Mutating a nanobody against a bacterial pyrophosphokinase

The target is 2-amino-4-hydroxy-6-hydroxymethyldihydropteridine pyrophosphokinase from a Gammaproteobacteria bacterium.

Target sequence: MNYTPLSQKAFLSIGSNIDAKTNINKVKLILDSYFDVTYSSIIQTSAEGFKGKDFLNLVCFFDTQLSPNELTLLLKKIEKSMGRTISQKGMSDRIIDLDLILYGDLIQNRDGIEVPSSDITKYKFVLEPLVEIAGDYIHPETNKTFTQSLSDLKIKP

Starting nanobody, numbered sequentially along the chain: QVQLQESGGGLVQAGGSLRLSCAASRSTISDYDLNWYRQPPGMQRELVATIFDDGFIIYADSVKGRFTISRDRARNTVYLQMNSLKPEDTGVYYCNAKKIDDSRDKLYSYWGQGTQVTVSS

Every structure here is a computed model, and every binding outcome is a prediction rather than a measurement.

The first candidate is D102S, in the binder's CDR3 loop, where the aspartate forms a salt bridge with target K26. Its predicted affinity roughly equals that of the starting design, which remains the reference. The serine hydrogen-bonds to the backbone of target S81, perhaps an even trade of polar contacts.

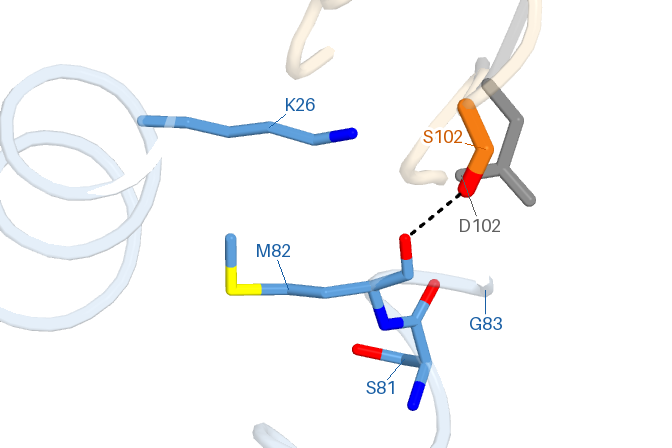
D102S near target K26, S81, M82 and G83, with the old side chain gray, the new one orange and target residues blue. The close-ups each come from a single predicted structure, whose polar contacts are dashed; the text follows the consensus of the predictions, so the two can differ.

I100L changes a CDR3 isoleucine that rests against target I30. Modelled in complex, the variant seems no different as a binder. Leucine keeps that contact and reaches target S81, so rearranging the hydrophobic side chain appears tolerated.

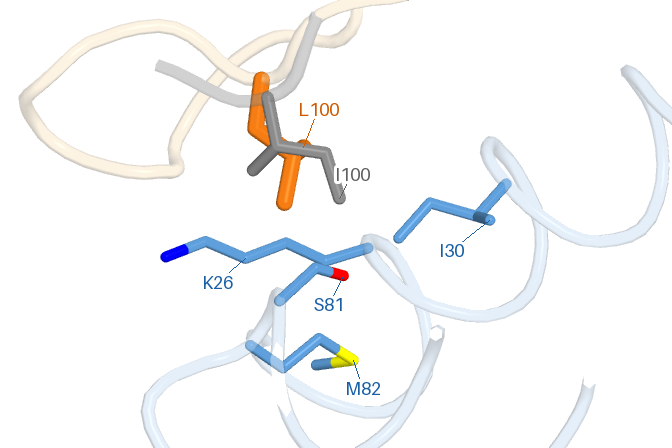
I100L beside target K26, I30, S81 and M82.

I100V and L107F alter CDR3 residues that both touch target I30. The predicted outcome is an improvement, and this candidate becomes the reference. V100 meets target S81, while F107 spreads across target L29, I30 and S33. The ring may cover this helix better than leucine does, though neither mutation is tested alone.

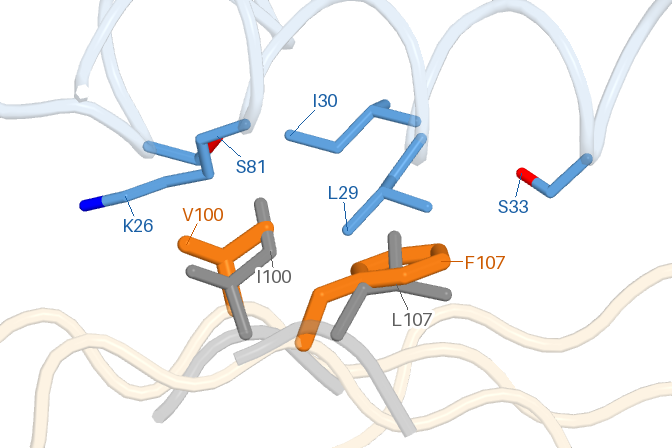
I100V and L107F with target K26, L29, I30, S33 and S81.

In CDR2, F52I and F56V replace rings that lie against target K77, with F52 also touching target L74 and F56 target L73. With both applied, predicted binding is reduced. I52 keeps only K77, V56 just grazes L73, and the salt bridge to K77 passes from binder D54 to D33. The smaller side chains probably cover this surface less well.

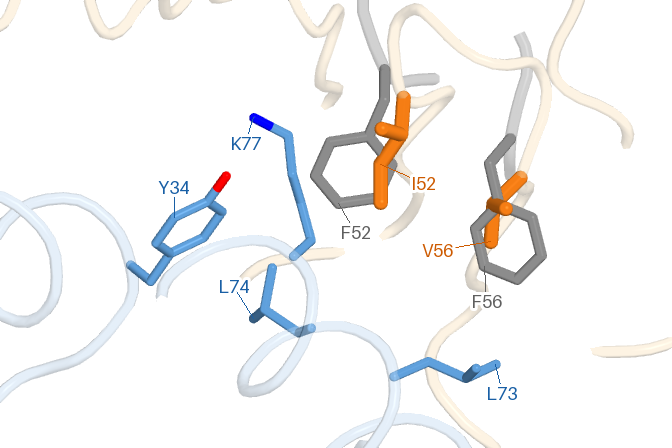
F52I and F56V with target Y34, L73, L74 and K77.

D102S returns alongside S109N, also in CDR3. In this reference, D102 only brushes target K26 and S81, and S109 brushes target S33. Through these mutations the computed affinity rises, giving a new reference. S102 hydrogen-bonds to the backbone of target S81, while N109 remains peripheral. Since D102S was neutral earlier, the gain could reflect N109, the pairing or the changed loop; the contacts do not settle it.

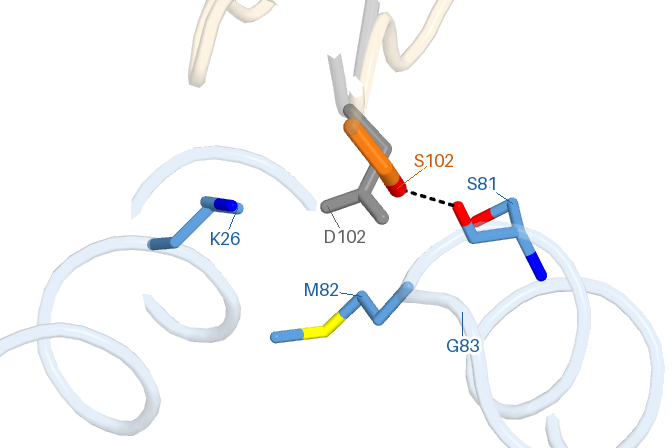
D102S near target K26, S81, M82 and G83.

F52Q and F107L replace the rings on target L74 and K77 and on target L29, I30 and S33, respectively. The predicted affinity trails far behind that of the reference. Q52 retains only K77 and L107 only L29. Lost hydrophobic packing at either site, or both, is the likely cost.

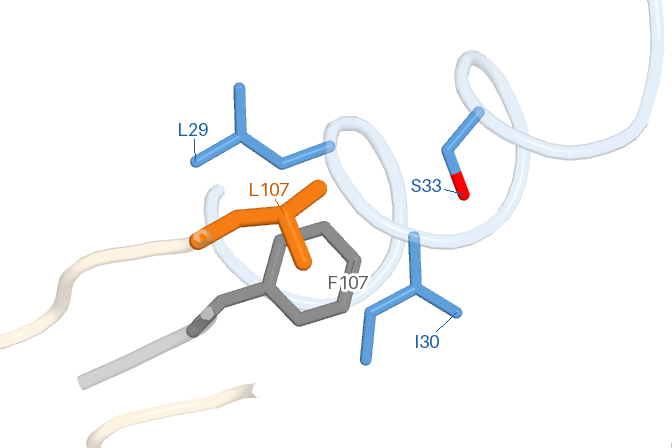
F107L beside target L29, I30 and S33.

F52I is now paired with Y59K in CDR2. F52 sits on target L74 and K77, and the backbone of Y59 hydrogen-bonds to target E70. The modelled variant appears to be a much weaker binder. K59 preserves the backbone bond, but I52 loses L74, and binder D54 and F56 let go of K77. That suggests position 52 is the problem, without isolating it.

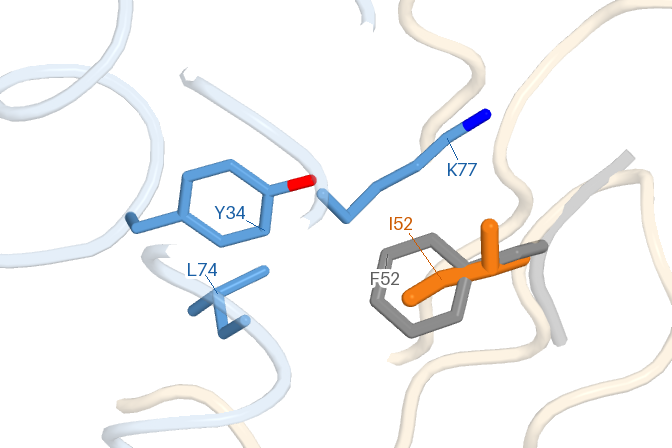
F52I with target Y34, L74 and K77.

Y59T and D105W change the residue whose backbone bonds to target E70 and a CDR3 aspartate that pairs with target K26. The predicted result is a large loss of binding. T59 gives up the hydrogen bond, and W105 leans on K26 with no charge to offer it. Either missing polar interaction could be responsible.

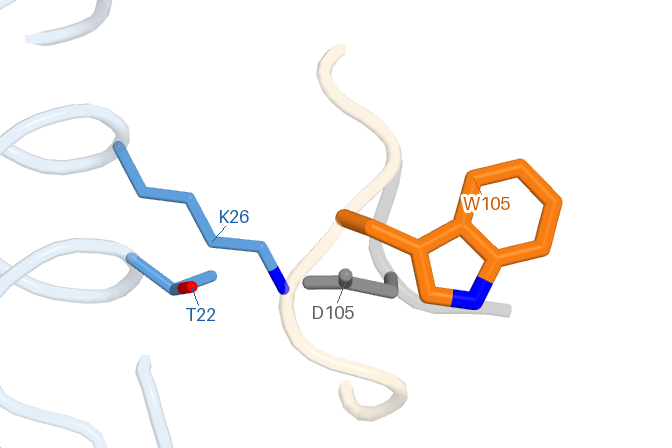
D105W near target T22 and K26.

F56D puts an acid in place of the CDR2 ring that touches target L73 and K77. With it applied, binding is expected to be enhanced, and the candidate becomes the reference. D56 still lies against K77 and now forms a salt bridge with it, alongside binder D54. Matching the lysine's charge appears more useful here than covering L73.

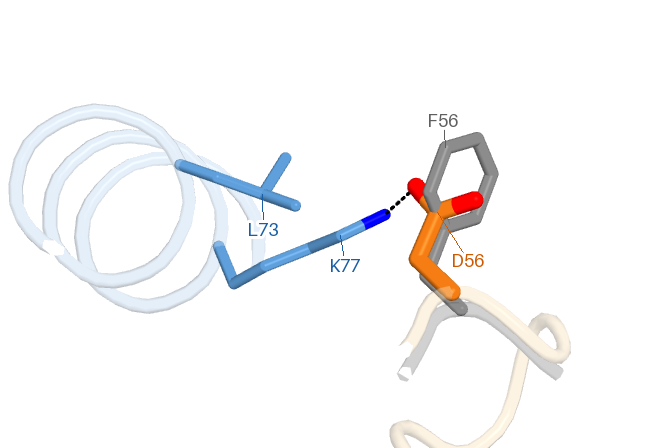
F56D beside target L73 and K77.

K98F and V100I both fall in CDR3. K98 hydrogen-bonds to the backbone of target S33 and contacts S33 and Y34, while V100 touches target I30 and S81. Under these changes, predicted affinity holds about steady. The binder adopts a different pose, with F98 on target I30 and S81, and I100 reaching those plus K26 and M82. New packing may offset what is lost, and the reference stays.

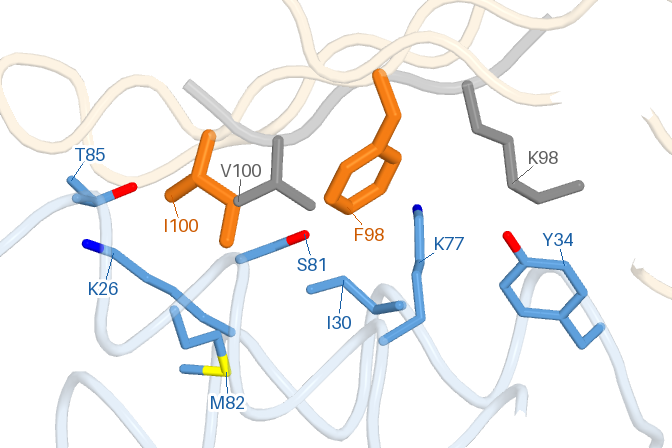
K98F and V100I among target K26, I30, Y34, K77, S81 and M82.

N35D alters a CDR1 residue at the edge of target Y34, and I58R a CDR2 residue nestled against target L66, E70 and L73. The computed affinity falls far short of the reference's. No reliable pose emerges, so there are no new contacts to read. Placing charges beside largely hydrophobic surface is a plausible cause.

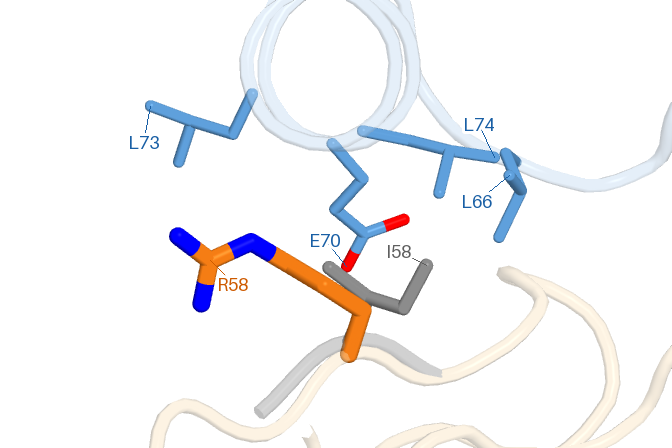
I58R with target L66, E70, L73 and L74.

Y59K and K98E change the tyrosine whose backbone bonds to target E70 and the CDR3 lysine that lies against target S33 and Y34. Modelled with the target, this variant seems to bind about as well as the reference, which is kept. The pose differs, with K59 only skimming target L73 while E98 hydrogen-bonds to target Y34 and forms a salt bridge with target K77. These new polar contacts may make up for the lost ones.

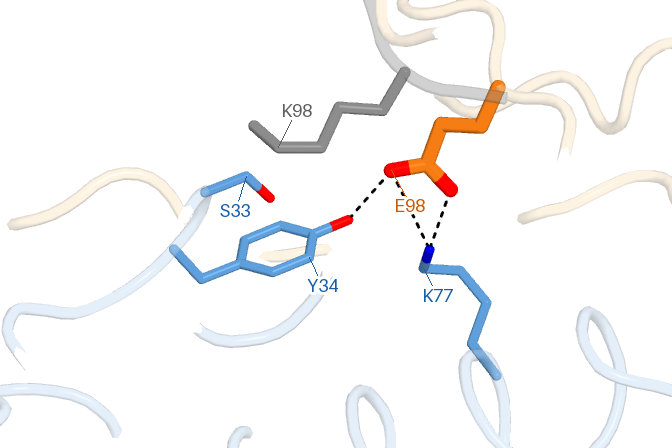
K98E with target S33, Y34 and K77.

D33S changes a binder CDR1 aspartate that only skims target Y34. The predicted outcome is essentially no change. The serine skims the same tyrosine, suggesting that the charge here contributes little.

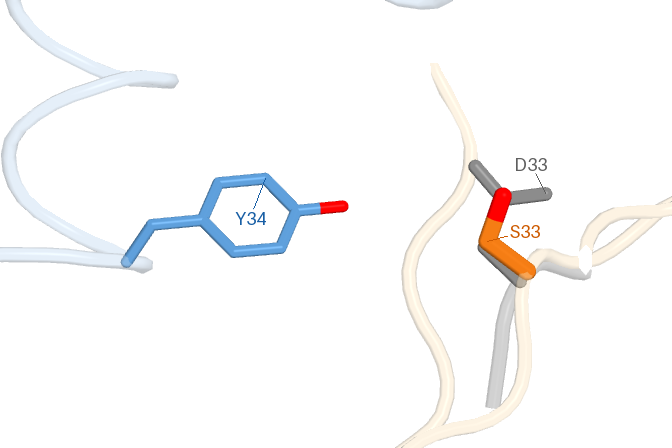
Binder mutation D33S beside target Y34.

Y59R and S102A replace the tyrosine whose backbone bonds to target E70 and a serine now only loosely touching target K26, S81 and M82. With both applied, predicted binding is maintained. R59 keeps the bond, which needs no particular side chain atom, and A102 settles against target M82.

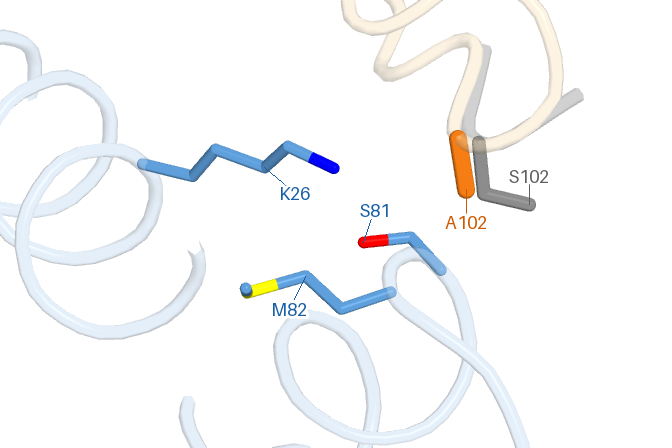
S102A near target K26, S81 and M82.

T28S in CDR1 and S103E in CDR3 affect residues with no lasting contact with the target. With the binder modified this way, its computed affinity stays about level. Neither replacement engages the target either, which probably explains the indifference.

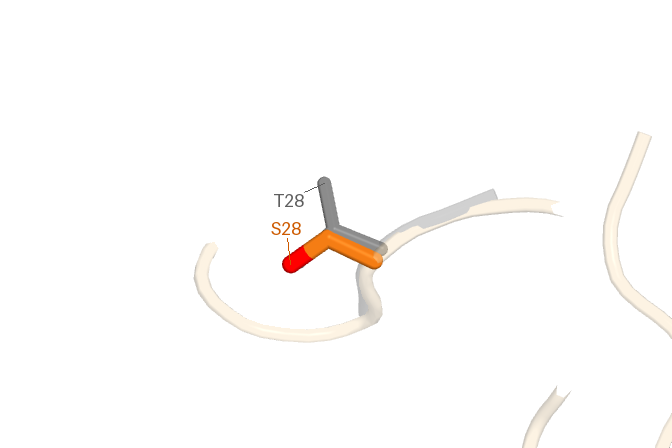
T28S, with no target residue close enough to be drawn.

F52L and D105S replace the ring on target L74 and K77 and the acid paired with target K26. The affinity they confer is predicted to lie far below the reference's. The pose shifts, neither new residue holds a steady contact, and binder D54 and D56 lose their salt bridges to K77. One or both original residues may help hold the binder in position.

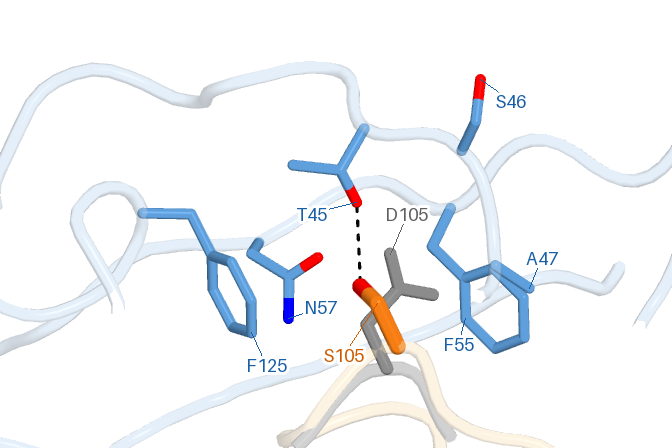
D105S, with the old binder laid onto the new pose, near target T45, S46, A47, F55, N57 and F125.

F52N alone puts a small amide where the ring meets target L74 and K77. The modelled variant looks like a far weaker binder. N52 touches only K77, whose salt bridges switch from binder D54 and D56 to binder D33 and D53. This isolates position 52, where the ring probably both covers L74 and keeps the lysine placed for its partners.

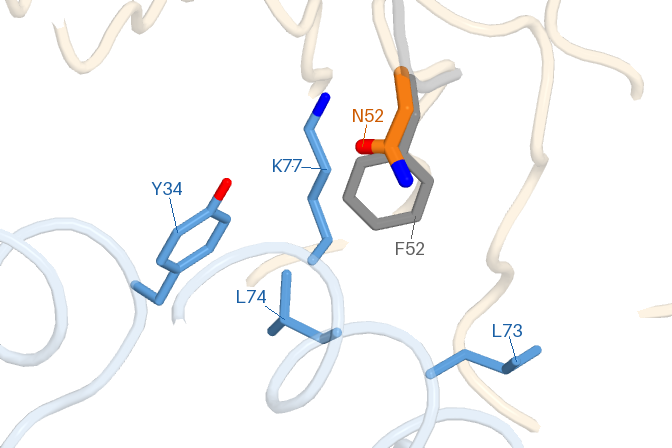
F52N with target Y34, L73, L74 and K77.

F52I and D56S change that same ring on target L74 and K77, along with an aspartate paired with K77. The predicted outcome is a large loss of binding. I52 misses L74, and S56 loses the salt bridge, only grazing target L73. Poorer packing and lost charge pairing may both contribute.

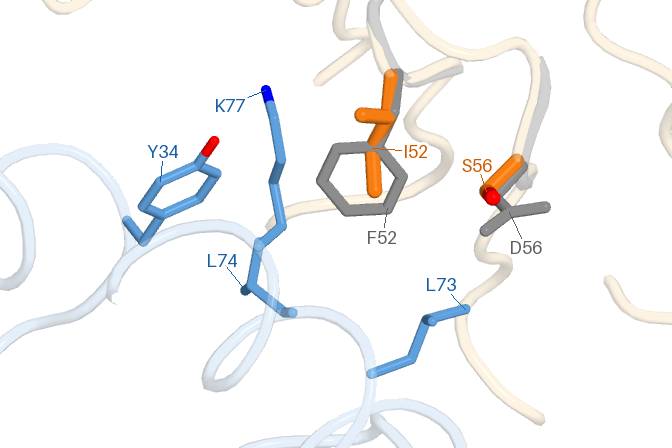
F52I and D56S with target Y34, L73, L74 and K77.

The best design overall carries F56D, I100V, D102S, L107F and S109N. It is predicted to bind far better than the starting nanobody, and its interface is modelled with confidence.

Final sequence: QVQLQESGGGLVQAGGSLRLSCAASRSTISDYDLNWYRQPPGMQRELVATIFDDGDIIYADSVKGRFTISRDRARNTVYLQMNSLKPEDTGVYYCNAKKVDSSRDKFYNYWGQGTQVTVSS

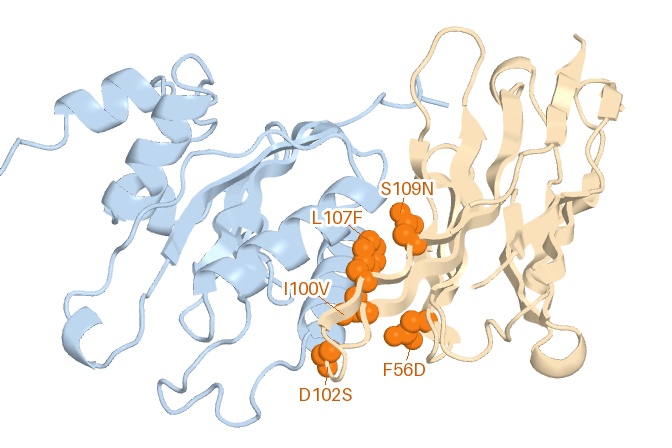
The final complex, with the target pale blue, the binder pale orange and side chains that differ from the start as orange spheres.

The predictions favor a binder that covers the hydrophobic faces of the target's helices and offers acids to the lysines beside them. The clearest preference is phenylalanine at binder position 52, against target L74 and K77. Every candidate replacing it fares worse, even with leucine or isoleucine. Nearby, position 56 does better as aspartate than as phenylalanine, joining binder D54 at target K77, while binder I58 covers target L66 and L73.

In CDR3, the favored combination has an aromatic F107 over target L29, I30 and S33, a modest hydrophobic residue at 100, a small one at 102, and D105 paired with target K26, though this evidence comes mostly from paired mutations. The binder's framework contributes unmutated contacts too: Y37 to target S33, E46 and S62 to target Q65, L47 to target L66, and K64 to target E70.

Binder positions 28, 33 and 103 appear tolerant of the changes tried. The predictions argue against giving up the ring at 52 and, less certainly because each came with another mutation, against removing the acid at 105, placing threonine at 59, or introducing charge at 35 and 58.